# Mutating an antibody Fv against an AlpA family transcriptional regulator

A helical tryptophan, bordered by other hydrophobic side chains, marks the binding site on this AlpA family transcriptional regulator from Actinomycetes. Several arginines and glutamines share the surface. All structures and binding effects here are calculated, and only experiments could confirm them.

Target sequence: MSEFGEFVGGAEIGRLFGISRQRVYQLTSRADFPEPVAQLAMGNVWRTEDVRGWARNHGRAMPGDDPV

Starting Fv: VH: QVHLVQSGAEVKEPGSSVTVSCKASGGSISDYRISWVRQAPGQGLEWMGGIVLDYDNETSAQRFQGRVTFTADESTTTVYMDLSSLRSDDTAVYYCAREIEISEYDPDSLSYQAFGSWGQGTLVTVSS VL: EIVMTQSPATLSLSSGERATLSCRASRSIDGDLAWYQQKPGQAPRLLIYDASTRATGFSARFAGSGSGTEFTLTISSLQSEDSAIYYCQQDFSFRYVTFGQGTKVEIK

Folding the sequences together gives this model.
Amino acid sequence: MSEFGEFVGGAEIGRLFGISRQRVYQLTSRADFPEPVAQLAMGNVWRTEDVRGWARNHGRAMPGDDPV
Amino acid sequence: QVHLVQSGAEVKEPGSSVTVSCKASGGSISDYRISWVRQAPGQGLEWMGGIVLDYDNETSAQRFQGRVTFTADESTTTVYMDLSSLRSDDTAVYYCAREIEISEYDPDSLSYQAFGSWGQGTLVTVSS
Amino acid sequence: EIVMTQSPATLSLSSGERATLSCRASRSIDGDLAWYQQKPGQAPRLLIYDASTRATGFSARFAGSGSGTEFTLTISSLQSEDSAIYYCQQDFSFRYVTFGQGTKVEIK
Repeated sequence: MSEFGEFVGGAEIGRLFGISRQRVYQLTSRADFPEPVAQLAMGNVWRTEDVRGWARNHGRAMPGDDPV
Repeated sequence: QVHLVQSGAEVKEPGSSVTVSCKASGGSISDYRISWVRQAPGQGLEWMGGIVLDYDNETSAQRFQGRVTFTADESTTTVYMDLSSLRSDDTAVYYCAREIEISEYDPDSLSYQAFGSWGQGTLVTVSS
Repeated sequence: EIVMTQSPATLSLSSGERATLSCRASRSIDGDLAWYQQKPGQAPRLLIYDASTRATGFSARFAGSGSGTEFTLTISSLQSEDSAIYYCQQDFSFRYVTFGQGTKVEIK
């Protein structure tokens, strides 16, 4: 469907939302951001649809989810 | 403090293309979004799009899609805006800008693209 | 697209008066709002981010407030060097940035 698989890490979130590394850190540290499905030594892993759902629920545009 | 220095003014014919460069010094650009904002004479600010160098991620405002491309050369810390199929209403001052740096001690800061550093602007005039 | 609407278009005041500039978003943007000051022939300069956080180099006379859809920039005692156009900018949408159309502040 897209260039993203079932799971995303920090770098994939940055590409998905079109935001910088510092913004990914800030965003993923929010209390209302989805819980990661795994915590690896290389970083956290999230389910792609949880991240997309979070963005939609907060009215934020991203590639493939253009605002109306 | 990062300093953004842009290429000089350009006079262009309709239908041609222009490339405006934006060279950074005194700070990092690889971790940041570099955006382009233009301002037609007597008009307000219009965001055109930008690029995140670390992720090689380019975004264009919808009205410029198909006409604008943003690229970067990390070795020279320079970003470029290429605008094609120029029309007289593309006459404007074109600015590059970098997002602000988030303080470690403000985890609740949500400023995703506030523009803390701006280039001096580049006047592009498209003859009528 | 999130439309930012500023009022008034022009604000003419005497030196020392309090200036109040309004910015309204077409939808809630939480506190993701920036203000810029632009003087003739110059690039815009970041004044306020996160709705109320003043950028370095600006006097405490400048204050931002608001959240959701309604935001205000206040200049508590207008000085001659404050003559400029002020723009608000939503910083909420990942994909799009939009600016208000500007409020010109001038000294009588």

Binder residues carry HC (heavy chain) or LC (light chain), and unprefixed residues belong to the target. Numbering is sequential along each chain. Each step is compared with the parent sequence, the best design up to that point.

## Step 1: valine in place of HC Asp108, phenylalanine in place of HC Tyr112

In CDR-H3, HC Asp108 has no stable contact, while HC Tyr112 packs against Arg23 and Leu27 and hydrogen-bonds to Arg23 through its backbone. The pair is predicted to be neutral, and the parent sequence stays. The phenylalanine loses that bond but adds Ile19 to its packing, and the valine backbone bonds to Arg30. The tyrosine hydroxyl appears dispensable.

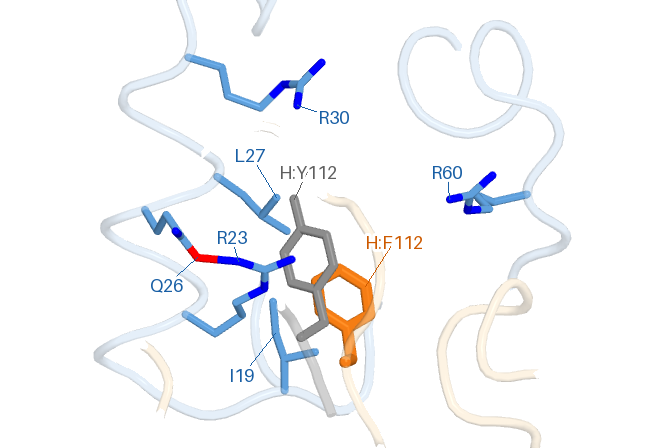
Phenylalanine in place of HC Tyr112 near Ile19, Arg23 and Leu27, with the old side chain gray, the new one orange and target residues blue. The close-ups each come from a single predicted structure, whose polar contacts are dashed; a bond that most other predictions lack is treated as absent in the text.

## Step 2: threonine in place of HC Glu101, valine in place of LC Phe94

HC Glu101 only grazes Gln22. LC Phe94, in CDR-L3, lies against Phe17, Ile19, Leu27, Trp54 and Arg60. Predicted affinity holds about level, so neither mutation is kept. The threonine remains peripheral, the valine reaches only Phe17 and Trp54, and the LC Asp32 salt bridge to Arg60 disappears. The contacts do not explain why these losses cost so little.

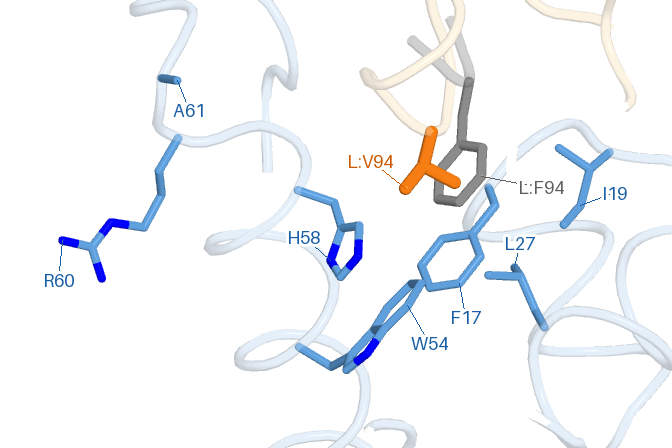
Valine in place of LC Phe94, with Phe17, Ile19, Leu27 and Trp54.

## Step 3: tyrosine in place of HC Glu99, leucine in place of LC Phe94

HC Glu99, in CDR-H3, hydrogen-bonds to Ser20 and forms a salt bridge with Arg23. LC Phe94 covers the hydrophobic patch around Trp54. Predicted affinity falls sharply, and the pair is discarded. No reliable pose emerges. Since valine was tolerated at LC position 94, exchanging the heavy-chain carboxylate for a bulky ring is the likelier cause.

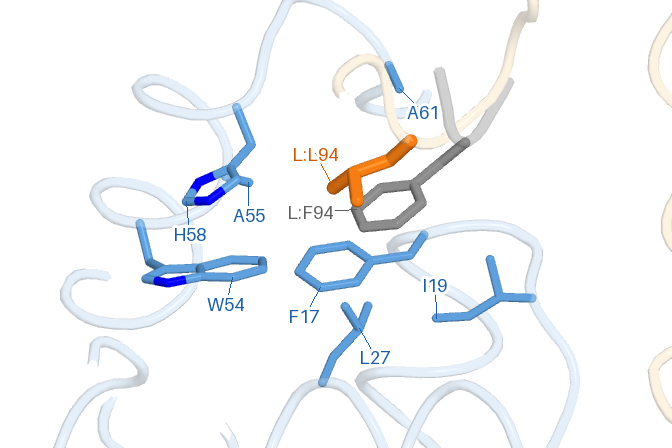
Leucine in place of LC Phe94, with Phe17, Leu27 and Trp54.

## Step 4: lysine in place of HC Tyr32, glutamate in place of HC Asp108

HC Tyr32, in CDR-H1, rests on Gln22, and HC Asp108 has no steady partner. The predicted effect is negligible, leaving the parent sequence unchanged. Lysine also packs on Gln22, suggesting that a ring is unnecessary there. The glutamate bonds to Arg30 through its backbone, as valine did, so that contact needs no charge.

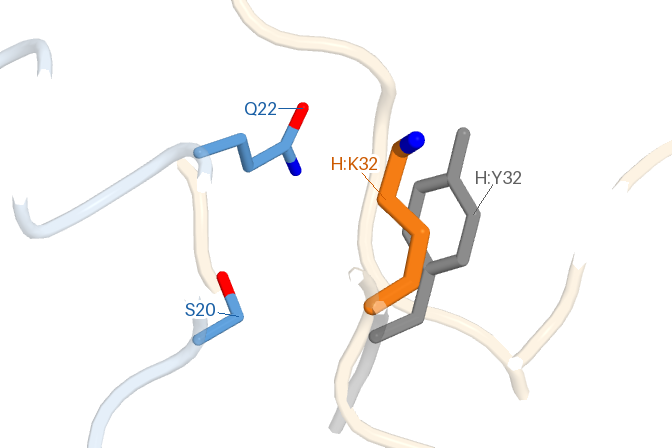
Lysine in place of HC Tyr32, with Ser20 and Gln22.

## Step 5: tyrosine in place of HC Ile100, lysine in place of LC Phe94

The HC Ile100 backbone hydrogen-bonds to Gln22 and Arg23, while LC Phe94 sits on the hydrophobic patch. This combination is predicted to be deleterious and is dropped. The pose is too uncertain to assign contacts. Lysine would bring positive charge to a nonpolar surface beside Arg60, and tyrosine might crowd CDR-H3.

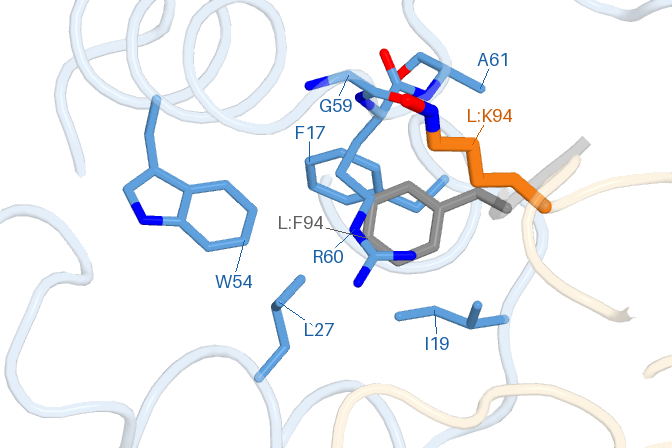
Lysine in place of LC Phe94, with Phe17, Trp54 and Arg60.

## Step 6: leucine in place of HC Asp31, glutamate in place of HC Asp54

HC Asp31, in CDR-H1, brushes Ser20, Arg21 and Gln22. HC Asp54, in CDR-H2, forms a salt bridge with Arg21. Predicted affinity rises, and both mutations enter the parent sequence. Glutamate keeps the bridge and also packs against Arg21, plausibly thanks to its extra methylene. The leucine makes little contact, though it may still contribute. Elsewhere, LC Arg95 gains packing on Met62.

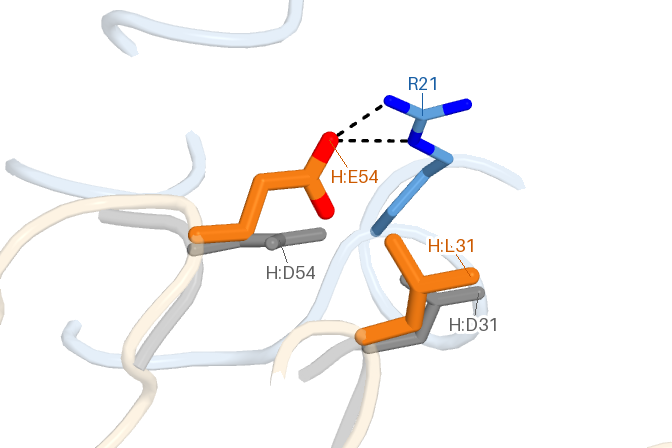
Leucine in place of HC Asp31 and glutamate in place of HC Asp54, with Arg21.

## Step 7: aspartate in place of HC Leu31, lysine in place of LC Phe92

HC Leu31 skims Ser20 and Arg21. LC Phe92, in CDR-L3, packs against Gly59 and Arg60, and its backbone bonds to Arg60. The predicted effect is strongly negative, so the pair is rejected. No dependable pose is found. The starting design bound with HC Asp31 in the model, which casts more suspicion on the lysine: it removes a ring and could repel Arg60.

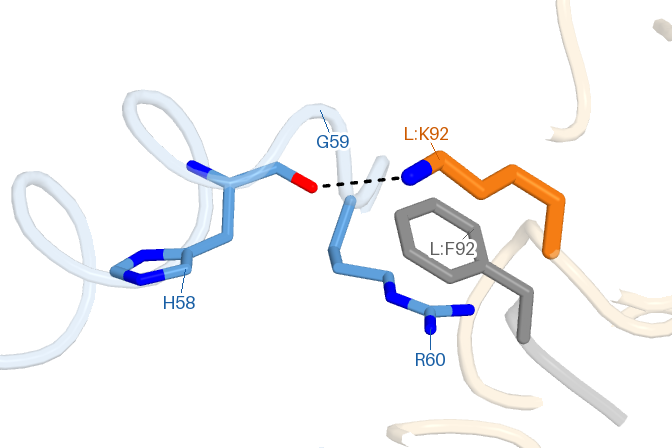
Lysine in place of LC Phe92, with His58, Gly59 and Arg60.

## Step 8: aspartate in place of HC Glu54, glutamate in place of LC Arg95

HC Glu54 pairs with and packs on Arg21. LC Arg95, in CDR-L3, contacts Met62 and Pro63 and forms a salt bridge with Asp66. Predicted affinity falls, and the parent sequence stands. The aspartate retains only its salt bridge, while the new glutamate packs on Ala61 alone. Lost packing and a charge reversal near Asp66 could both contribute.

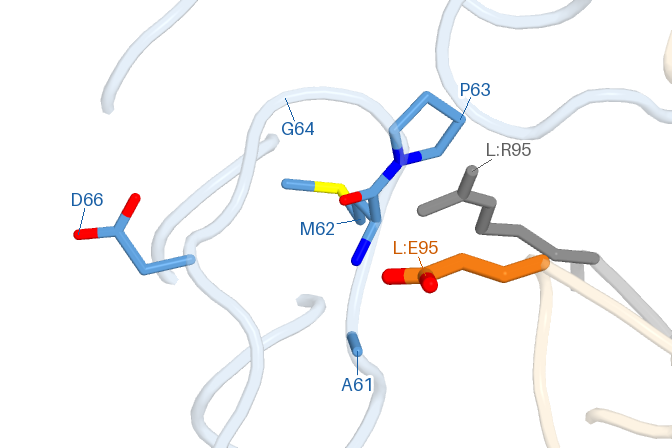
Glutamate in place of LC Arg95, with Ala61, Met62, Pro63 and Asp66.

## Step 9: tryptophan in place of HC Pro107, glutamate in place of LC Asp32

HC Pro107, in CDR-H3, lightly touches Gln26 and Arg30. LC Asp32, in CDR-L1, forms a salt bridge with Arg60. The pair is predicted to be beneficial and is carried forward. Tryptophan packs against Tyr25, and the longer acid bridges both Arg23 and Arg60. Either the aromatic contact or the added ion pair could account for the gain.

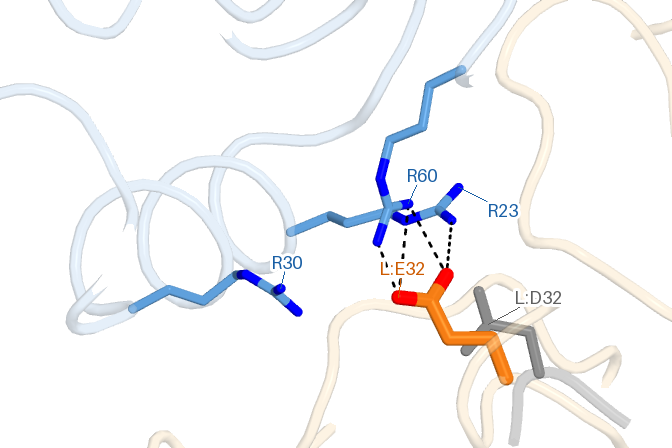
Glutamate in place of LC Asp32, with Arg23, Arg30 and Arg60.

## Step 10: serine in place of HC Tyr112, glutamate in place of LC Asp30

HC Tyr112 now only grazes Arg23 and Gln26, and LC Asp30, in CDR-L1, hardly reaches Arg30 and Arg60. The predicted effect is positive, making this the new parent sequence. Glutamate forms salt bridges with both Arg30 and Arg60, and the serine backbone bonds to Gln26. HC Glu99 and HC Trp107 gain hydrogen bonds to Gln22, and HC Ser111 gains one to Arg23. Longer reach probably helps the acid, while the smaller serine may let CDR-H3 settle.

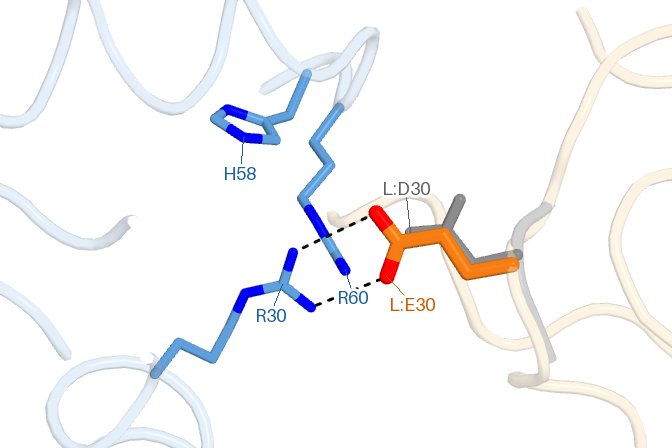
Glutamate in place of LC Asp30, with Arg30, His58 and Arg60.

## Step 11: threonine in place of HC Asn57, leucine in place of HC Ile100

HC Asn57, in CDR-H2, bonds to the Gly14 backbone and packs on Gly18. HC Ile100 bonds to Gln22 through its main chain. Predicted affinity is essentially unchanged, and neither mutation is retained. Threonine trades the hydrogen bond for packing on Arg15 and keeps Gly18. Leucine preserves the Gln22 bond, as expected of a backbone contact.

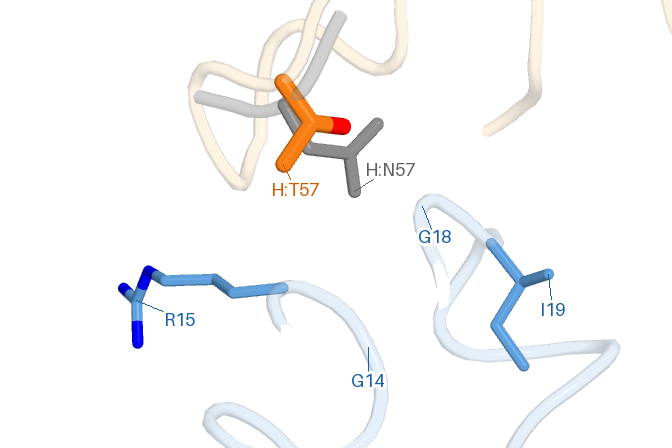
Threonine in place of HC Asn57, with Gly14, Arg15 and Gly18.

## Step 12: aspartate in place of HC Leu31, leucine in place of HC Ile102

HC Leu31 sits at the fringe of Ser20 and Arg21. HC Ile102, in CDR-H3, packs on Gln22 and bonds to it through its backbone. The predicted effect is negative, and the pair is set aside. Both new residues keep the old contacts, so the local picture offers no explanation. Farther off, hydrogen bonds from HC Arg33 to Gly18 and from HC Trp107 to Gln22 vanish, while others form.

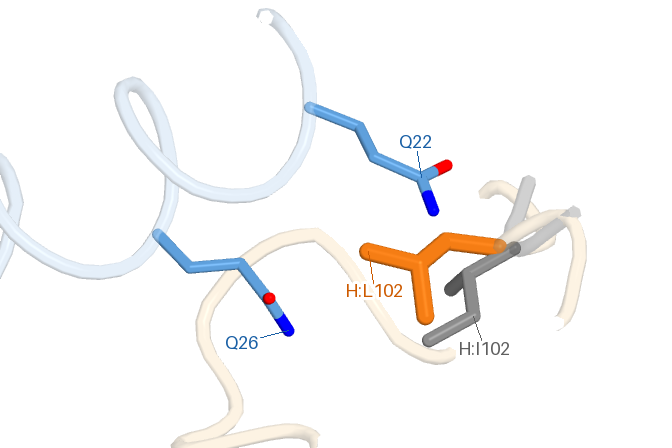
Leucine in place of HC Ile102, with Gln22 and Gln26.

## Step 13: leucine in place of HC Ile102, proline in place of LC Arg95

HC Ile102 holds Gln22, while LC Arg95 packs on Ala61 and Met62 and bonds to the Ala61 and Asp65 backbones. These mutations are predicted to be neutral and are not adopted. Leucine again keeps Gln22. Proline contacts Gly18 instead of the target's tail, and LC Asp91 gains a salt bridge with Arg23, perhaps compensating. Leucine's tolerance here hints that HC Asp31 caused the previous decline.

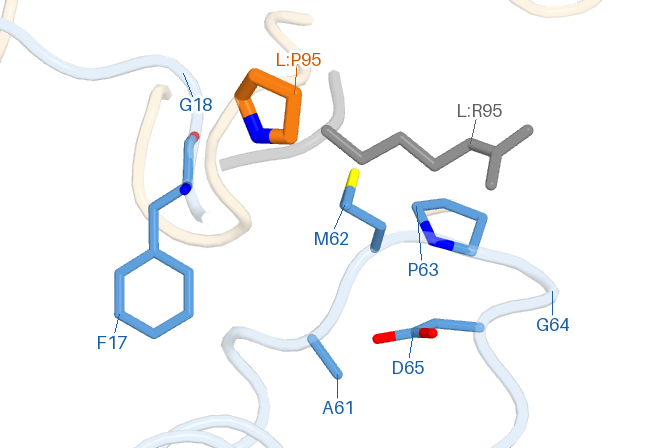
Proline in place of LC Arg95, with Gly18, Ala61, Met62 and Asp65.

## Step 14: histidine in place of HC Tyr55, proline in place of HC Ser112

HC Tyr55, in CDR-H2, spreads across Ala11, Gly14, Arg15, Ser20 and Arg21. The HC Ser112 backbone bonds to Gln26. Predicted affinity falls steeply, and the parent sequence remains. Histidine bonds to the Ile19 backbone but packs only on Gly14 and Arg15. Proline touches Arg23 and Gln26 without the hydrogen bond. Reduced ring coverage and a constrained CDR-H3 are both plausible causes.

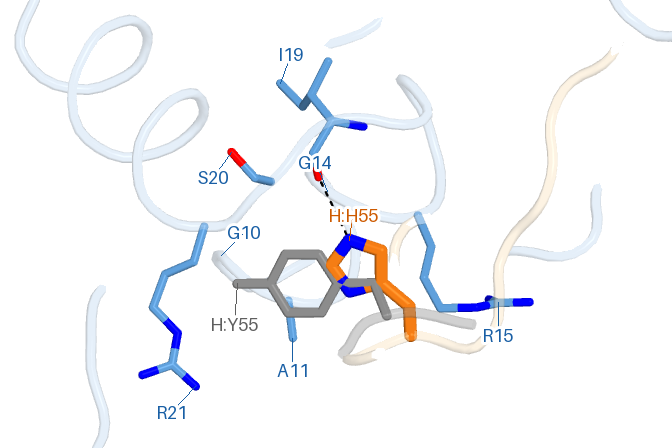
Histidine in place of HC Tyr55, with Ala11, Gly14, Arg15, Ile19 and Arg21.

## Step 15: threonine in place of HC Glu99, valine in place of LC Phe94

HC Glu99 hydrogen-bonds to Ser20 and Gln22. LC Phe94 now adds Met62 packing and an Ala61 backbone bond to its original contacts. The pair is predicted to be strongly deleterious and is abandoned. Threonine finds no stable partner. Valine keeps Phe17, Leu27 and Trp54, and its backbone bonds to Arg23. Valine was tolerated in an earlier background, so losing the glutamate is the stronger suspect.

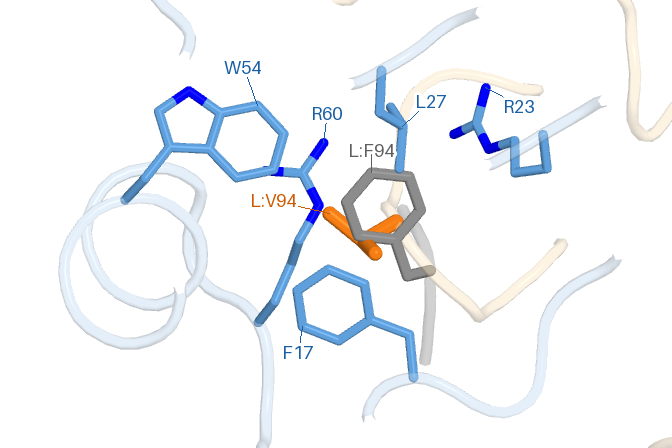
Valine in place of LC Phe94, with the old binder laid onto the new pose beside Phe17, Arg23, Leu27 and Trp54.

## Step 16: tyrosine in place of LC Phe94, leucine in place of LC Tyr96

LC Phe94 spans the hydrophobic patch, and LC Tyr96 just brushes Ala61. Predicted affinity falls, so neither mutation is kept. The new tyrosine hydrogen-bonds to Arg60 but loses Ile19, Trp54, Ala61 and Met62, while leucine packs on Pro63. A hydroxyl may suit this nonpolar surface poorly, though the leucine could share responsibility.

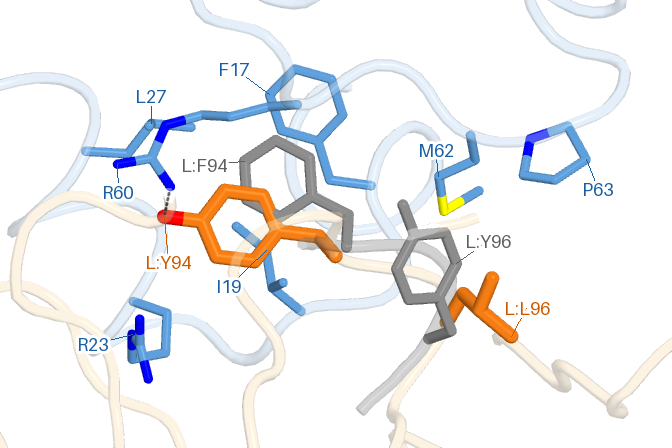
Tyrosine in place of LC Phe94 and leucine in place of LC Tyr96, with Phe17, Leu27, Arg60 and Pro63.

## The final design

The best design comes from step 10 and carries HC Leu31, HC Glu54, HC Trp107, HC Ser112, LC Glu30 and LC Glu32. Its predicted affinity is far above that of the start, with moderate confidence in the modelled interface.

Final Fv: VH: QVHLVQSGAEVKEPGSSVTVSCKASGGSISLYRISWVRQAPGQGLEWMGGIVLEYDNETSAQRFQGRVTFTADESTTTVYMDLSSLRSDDTAVYYCAREIEISEYDWDSLSSQAFGSWGQGTLVTVSS VL: EIVMTQSPATLSLSSGERATLSCRASRSIEGELAWYQQKPGQAPRLLIYDASTRATGFSARFAGSGSGTEFTLTISSLQSEDSAIYYCQQDFSFRYVTFGQGTKVEIK

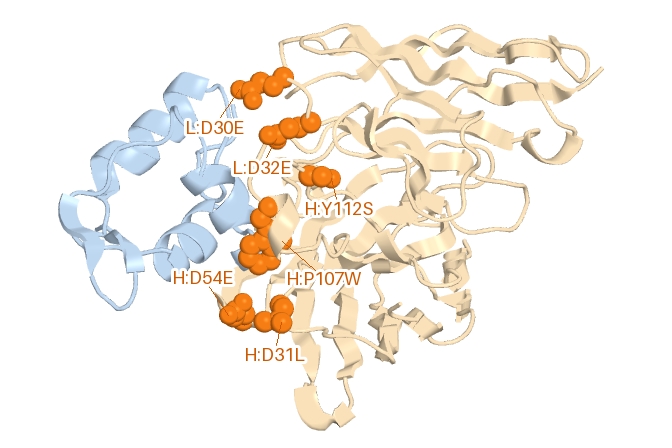
The final complex, with the target pale blue, the binder pale orange and side chains that differ from the start as orange spheres.

## What this target wants from a binder

The predictions favor long acidic side chains facing the arginines: HC Glu54 at Arg21, LC Glu32 between Arg23 and Arg60, and LC Glu30 between Arg30 and Arg60. They also favor keeping HC Glu99 against Ser20 and Gln22. Every mutation was tested in a pair, so individual contributions remain inferred.

Aromatic rings supply much of the modelled packing: HC Tyr55 over Gly14 and Arg15, HC Trp107 on Gln22 and Tyr25, LC Phe92 along Arg60, and LC Phe94 on the Trp54 patch, where valine is tolerated in one background. Leucine seems preferable to aspartate at HC position 31, while HC positions 32, 57, 101 and 108 appear more forgiving.

The predictions argue against lysine at LC positions 92 or 94, a polar group on the hydrophobic patch, an acid at LC position 95, replacing HC Glu99, and combining a smaller ring at HC position 55 with proline at HC position 112.